# Designing a minibinder against DNA topoisomerase IV

Target, topoisomerase IV from unclassified Flavobacteriaceae (possibly one domain): MRLFFRFVLVFILFTACYTTERNCKPFQTGSYSFYTVVDGDTLSSRFVRNDSIEIDYFFATPDTANIRWVSDCECIVTKRNPLTFQEAKAVQMKILSTFEDGYIFEYNLVGDRSNVQRGRVKREME

Starting binder: SIRRLIRKMIRVLERIIREYERSGRRDSAYNLALRLLGRFRELLGRDEISLEEFRHLHDVLMRFLGFFGRRYRYEADDLRREYRRVVREEERRR

Here is the predicted structure of the unmutated complex.
Amino acid sequence: MRLFFRFVLVFILFTACYTTERNCKPFQTGSYSFYTVVDGDTLSSRFVRNDSIEIDYFFATPDTANIRWVSDCECIVTKRNPLTFQEAKAVQMKILSTFEDGYIFEYNLVGDRSNVQRGRVKREME
Amino acid sequence: SIRRLIRKMIRVLERIIREYERSGRRDSAYNLALRLLGRFRELLGRDEISLEEFRHLHDVLMRFLGFFGRRYRYEADDLRREYRRVVREEERRR
Repeated sequence: MRLFFRFVLVFILFTACYTTERNCKPFQTGSYSFYTVVDGDTLSSRFVRNDSIEIDYFFATPDTANIRWVSDCECIVTKRNPLTFQEAKAVQMKILSTFEDGYIFEYNLVGDRSNVQRGRVKREME
Repeated sequence: SIRRLIRKMIRVLERIIREYERSGRRDSAYNLALRLLGRFRELLGRDEISLEEFRHLHDVLMRFLGFFGRRYRYEADDLRREYRRVVREEERRR
């Protein structure tokens, strides 16, 4: 009986740690930064999103995509004015976890989950 | 072949570098692109290409292209598919 209670208590703590509520709507708009470390270098970029578009600022010319939210946490991203059939392919983005200051996401080409990429972004204050 | 794939990887890196140079932006991503380009060119110049070194450089390249999110997504997926095929063929030959 004492051993059973100890196992139940530990199990309850584990389930609480794994339960994550997603509140994705606040992250459907705003300004964000993305950081990653590759081969010892810290890379960073910024993007902005509103109800219908996302703008990436990797280079001098901003890159604009159309956004369509298919649920609170999932959107379809398509390049505005694609130059090739390959560029016209849609990307599915899912918000997997949300935090006060940002979210964890994954990307894949629509209909192709063989190469799913994940990342984390932080919300920027104006 | 492995050499043809390396040349294709080099062309993608050269395109990224041109975008940075056109924009005037010279940040850490630009420096990594230059370093990767040099490492792939050095690998291509060898008489025998180490699969271990090629796997390592490919992994770094895939993480680098992933930084750009949707911008280079097609190139990353295309290169990954070709990489899998080429490495399988080279392992069979060696």

The target site spans strands and loops, with hydrophobic residues such as L43, F58 and L109 among acidic ones such as D39, D56 and D63. All structures and outcomes here are computed, and none has been confirmed by experiment. Each variant is compared with the working design, the best so far. Swaps are always in the binder.

## Around the target's L43 and F58

What follows from swapping A to L at position 29, F to R at 68 and D to S at 77? A29 grazes the target's L43, F68 rests on its F58 and F59, and D77 hydrogen-bonds to its N115 near acidic D112.

Prediction: The set is very harmful. L29 reaches target L43 and F58, and S77 still bonds to N115. R68 leaves the aromatic pair to meet target E54, near like-charged R49, which may contribute.

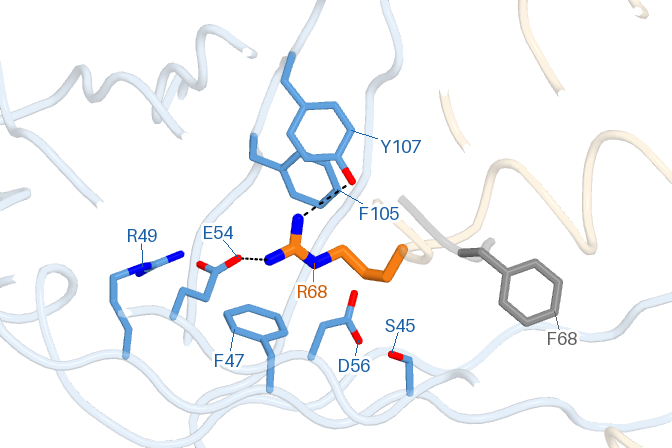
F to R at 68 (old side chain gray, new orange), with target residues including R49, E54 and Y107 in blue. Only one of the repeated predictions is pictured each time, with dashes for its possible hydrogen bonds; the text goes by what most predictions agree on, which may be fewer bonds.

Can R become Y at position 35? In helix 2, R35 forms salt bridges with target D39 and D41.

Prediction: This swap is strongly harmful. Y35 hardly reaches D39, and binder R39 loses its bridge there too. These acids probably need a positive partner.

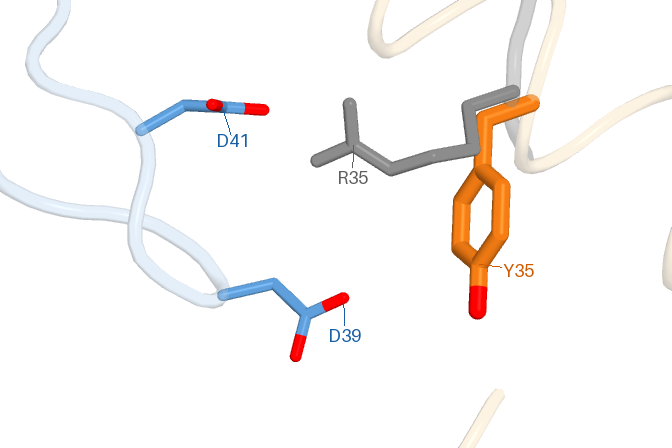
R to Y at 35, beside target D39 and D41.

What about S to V at position 28? This helix 2 serine only brushes target T42 and L43.

Prediction: The swap is helpful and enters the working design. V28 lies against target D41 and L43, its branched, nonpolar side chain likely covering the leucine better.

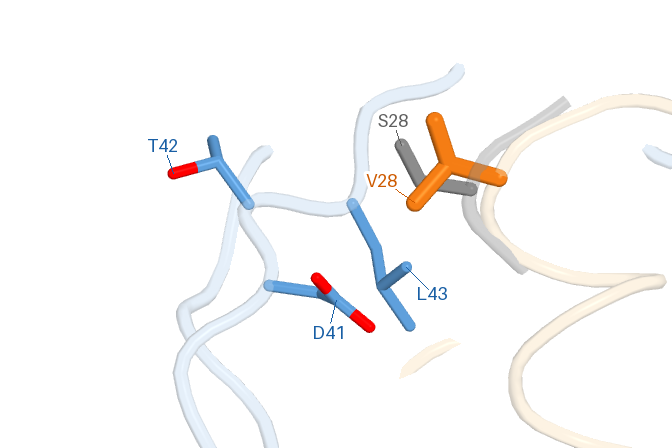
S to V at 28, with target D41, T42 and L43.

How do R to M at position 25, R to K at 71 and D to S at 77 fare? Loop residue R25 bonds to the target backbone at Y57 and F58, R71 pairs with target D56, and D77 bonds to N115.

Prediction: Together they are very harmful. The binder has no reliable placement, so contacts cannot explain the result.

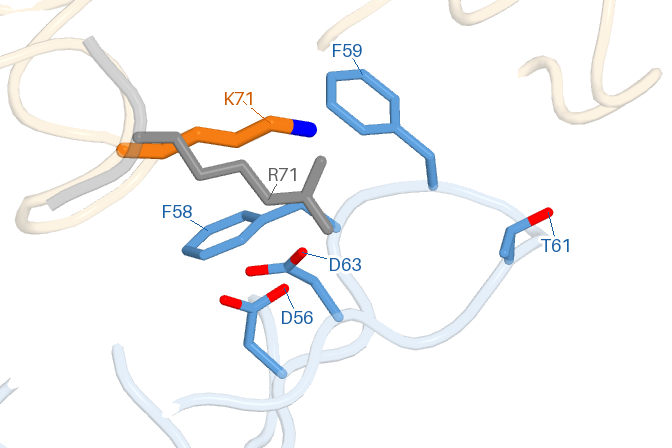
R to K at 71, overlaid on the earlier pose, near target D56, F59 and D63.

## Helix 4 and the target's L109

What does R to I at position 73 do? R73 touches target L109 and hydrogen-bonds to N115 and Q117.

Prediction: Isoleucine proves helpful and is kept. It nestles against target V91, Y107, N108 and L109, suggesting that nonpolar packing here outweighs the lost hydrogen bonds.

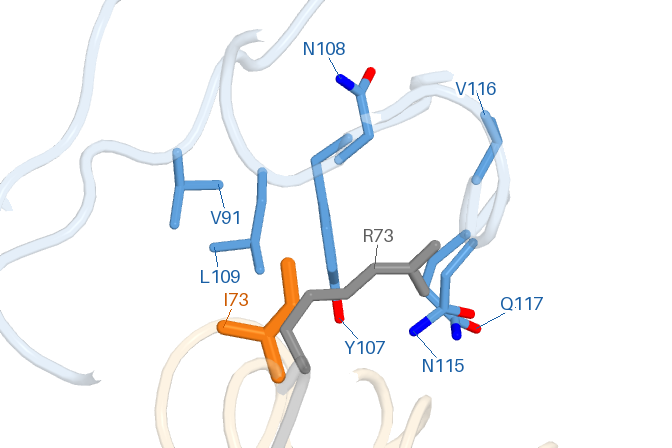
R to I at 73, among target V91, Y107, L109 and Q117.

And Y to D at position 74? Y74 now lies along target Q86, E87, K89 and L109, bonding to the backbone at E87 and K89.

Prediction: The effect is harmful. D74 scarcely meets the target, probably being too short to cover the ring's surface.

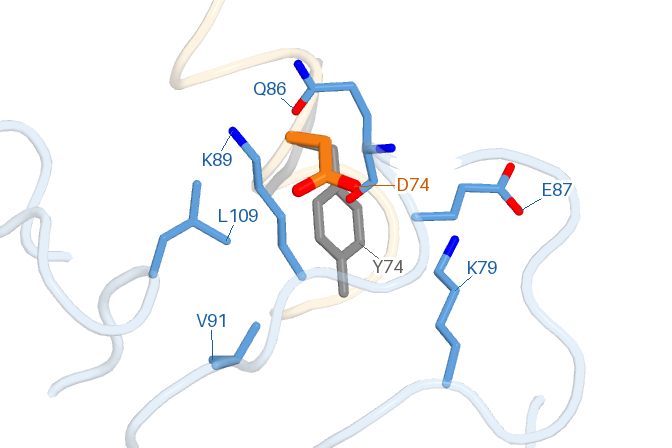
Y to D at 74, near target Q86, E87, K89 and L109.

## Helices 1 to 3 and the F58 loop

How does A to R at position 29 play out? The helix 2 alanine makes only glancing contact with target L43.

Prediction: It is harmless but brings no gain, so alanine stays. R29 reaches target L43 and the F58 backbone, perhaps offset by binder R25 losing its bond to Y57.

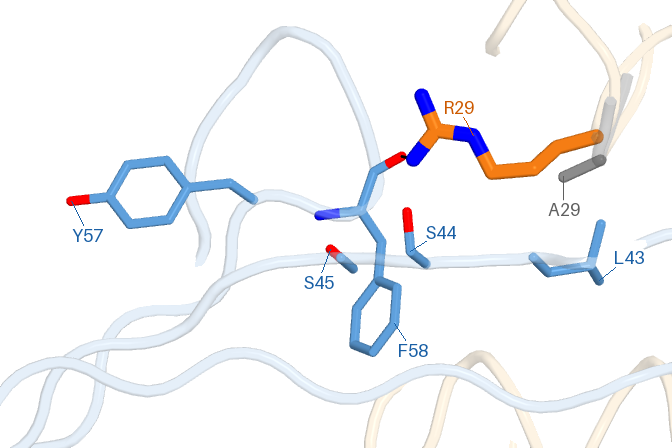
A to R at 29, with target L43, Y57 and F58.

What comes of R to P at position 25, F to W at 64 and R to K at 71? R25 bonds to the target's Y57 and F58 backbone, F64 touches its L43, and R71 pairs with its D56.

Prediction: The combination is severely harmful, leaving no dependable bound arrangement. Proline cannot donate arginine's hydrogen bonds, but no swap is isolated.

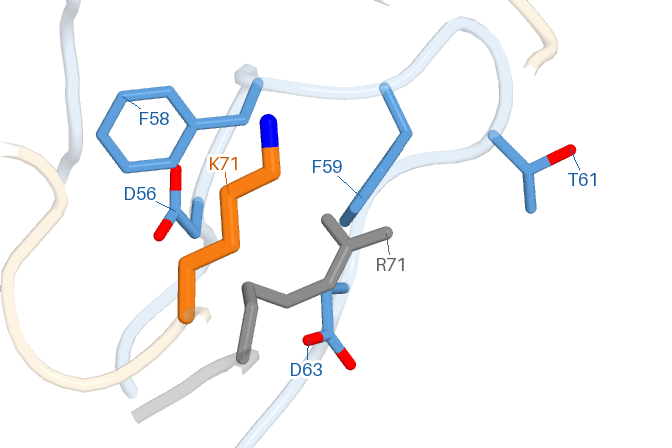
R to K at 71, beside target D56, F58 and D63.

Consider F to A at position 67, F to I at 68 and G to E at 69: what results? In helix 3, F67 spans target F34, T36, L43, S44, S45 and F58, while F68 meets F58 and F59. G69's backbone bonds to target Y107.

Prediction: These swaps are highly harmful, and the complex's geometry is uncertain. Removing both rings plausibly strips out the hydrophobic center, though replacing flexible glycine could also matter.

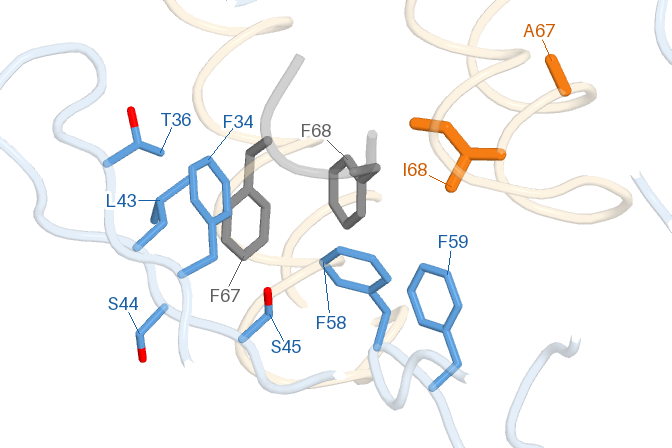
F to A at 67 and F to I at 68, superimposed on the earlier pose near target F34, L43, F58 and F59.

What happens with Y to A at position 20, V to A at 28 and R to K at 63? Y20 touches target F59, V28 covers D41 and L43, and R63 leans on V38.

Prediction: The variant is harmful. A20 and K63 keep their partners, but A28 retreats from L43 and binder R25 loses its bonds to the target backbone. Either loss may contribute.

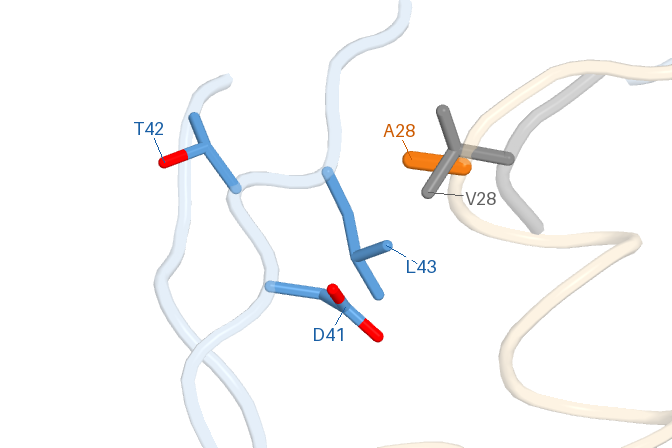
V to A at 28, with target D41, T42 and L43.

## Along helices 3 and 4

What of V to I at position 60, Y to W at 74 and D to S at 77? V60 touches target D39, Y74 covers the Q86 to K89 stretch, and D77 sits by L109 and like-charged D112.

Prediction: The trio is helpful and is carried forward. I60 stays on target D39, W74 covers Q86, K89 and L109, and S77 bonds to N115. A broader ring or less repulsion could be responsible, but credit is shared, and S77 also appeared in harmful variants.

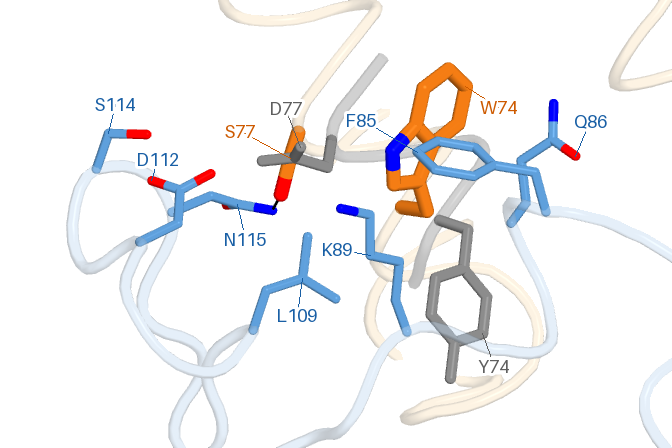
Y to W at 74 and D to S at 77, near target Q86, K89, D112 and N115.

How do S to A at position 23, A to M at 29 and F to M at 67 compare? S23 touches target F59 and A60, A29 skims L43, and F67 spreads from F34 to F58.

Prediction: They are very harmful as a group. M29 gains target L43, but A23 loses F59 and M67 loses S45 and F58. Flexible methionine may substitute poorly for a flat ring.

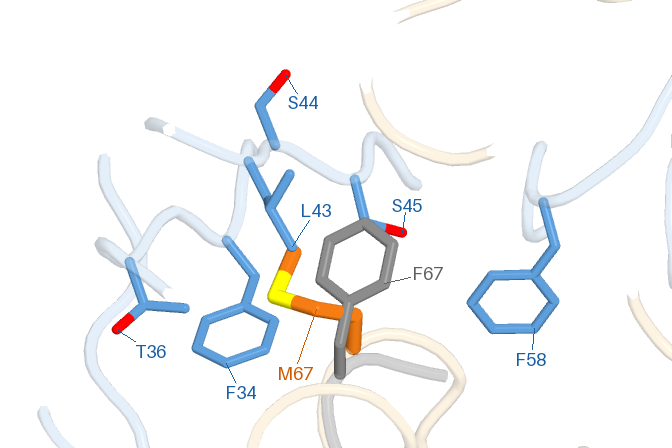
F to M at 67, among target F34, L43, S45 and F58.

Does R to Q at position 84 matter? Far along helix 4, R84 bonds to the backbone of target S114.

Prediction: The swap is harmless and is not adopted. Q84 makes no lasting contact, so this peripheral bond seems dispensable.

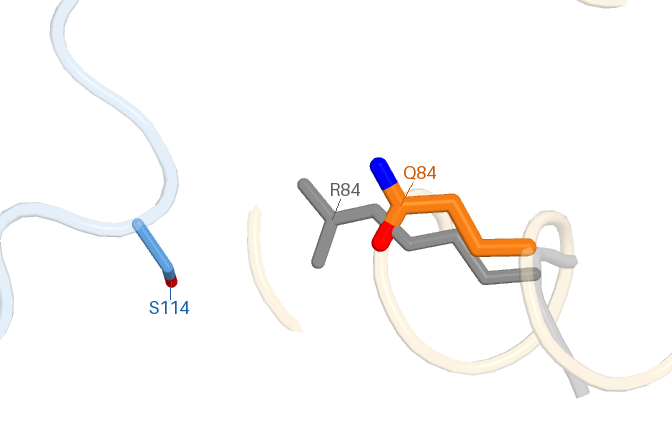
R to Q at 84, beside target S114.

What about F to Y at position 68? F68 rests against target F58 and F59.

Prediction: The result is neutral, and phenylalanine remains. Y68 keeps both partners, suggesting that either ring serves.

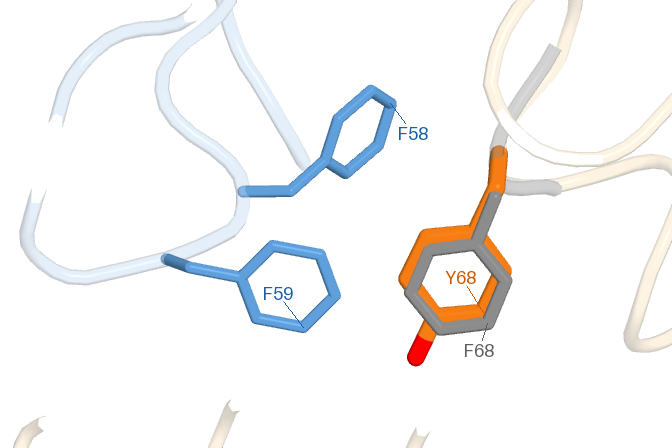
F to Y at 68, with target F58 and F59.

## The target's strands and N115 loop

Where do V to I at position 28, F to L at 67 and S to T at 77 lead? V28 meets target D41 and L43, F67 lies across the strands to F58, and S77 bonds to N115.

Prediction: This set is harmful. I28 and T77 preserve their contacts, while L67 loses target F34, T36 and F58, the likeliest cost.

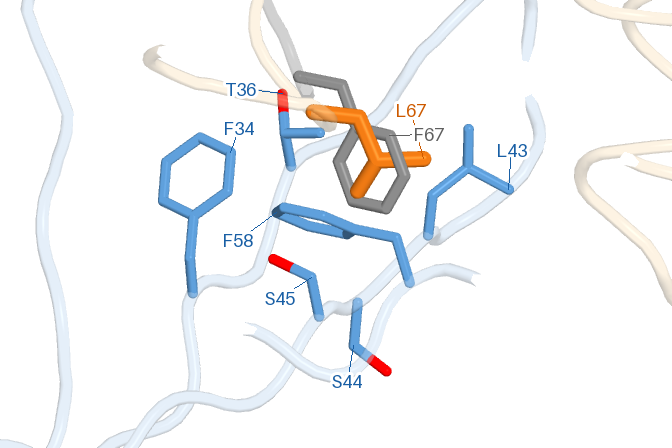
F to L at 67, near target F34, T36, L43 and F58.

Can R become L at position 70? In helix 4, R70 forms salt bridges with target E54, D56 and D63.

Prediction: Leucine is harmful. It reaches target V77 and V91, which apparently cannot compensate for leaving the acidic cluster.

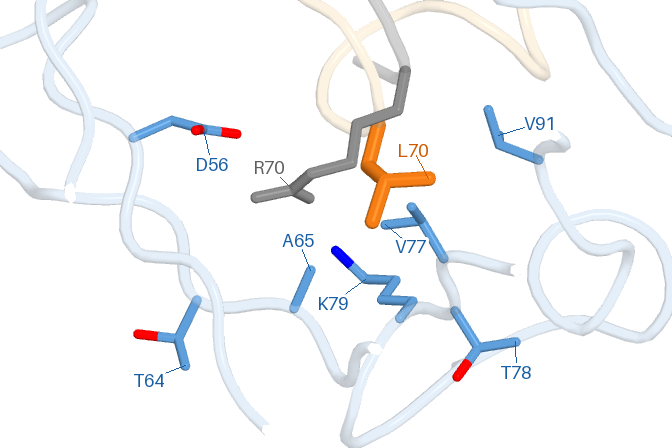
R to L at 70, with target D56, V77 and V91.

What results from I to M at position 16, R to K at 71 and S to L at 77? I16 grazes target F59, R71 bridges D56 and D63 while touching F58 and F59, and S77 bonds to N115.

Prediction: The variant is strongly harmful. M16 changes little and L77 gains packing around target L109, but K71 retains only F58. Lysine may be unable to match arginine's forked reach, though this swap is never tested alone.

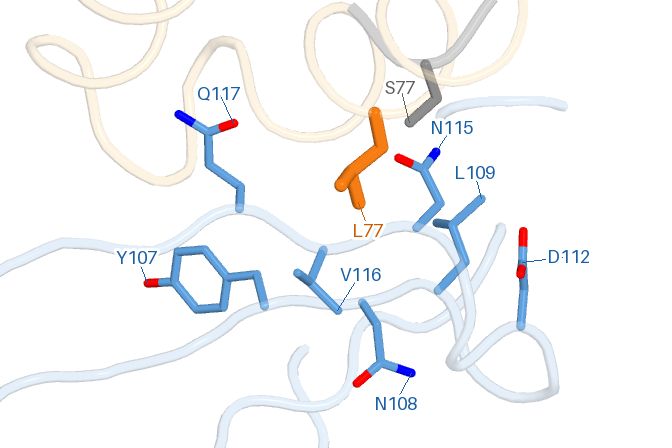
S to L at 77, among target N108, L109, N115 and V116.

## What the target wants

The best design overall carries V28, I60, I73, W74 and S77, and is predicted to be far better than the start, with a confidently modelled interface.

Its sequence: SIRRLIRKMIRVLERIIREYERSGRRDVAYNLALRLLGRFRELLGRDEISLEEFRHLHDILMRFLGFFGRRYIWEASDLRREYRRVVREEERRR

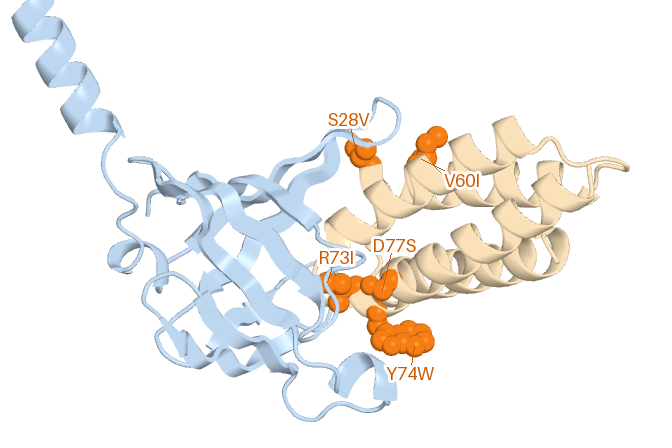
The final complex, with the target pale blue, the binder pale orange and changed side chains as orange spheres.

The predictions favor an aromatic center, with binder F67 across the strands and F or Y at 68 against target F58 and F59. They favor arginine at 35 for target D39 and D41, and at 70 for E54, D56 and D63. Binder R25 and R71 also look worth keeping, although their evidence, like that for F67, comes from combined swaps.

Branched nonpolar residues suit position 28, over target L43, and position 73, against V91 and L109. Position 74 favors a large ring, and serine at 77 accompanies a gain without being isolated. Positions 29 and 84 show some tolerance. The predictions argue against shrinking the rings, placing aspartate at 74, or replacing the arginines that face target acids with uncharged residues.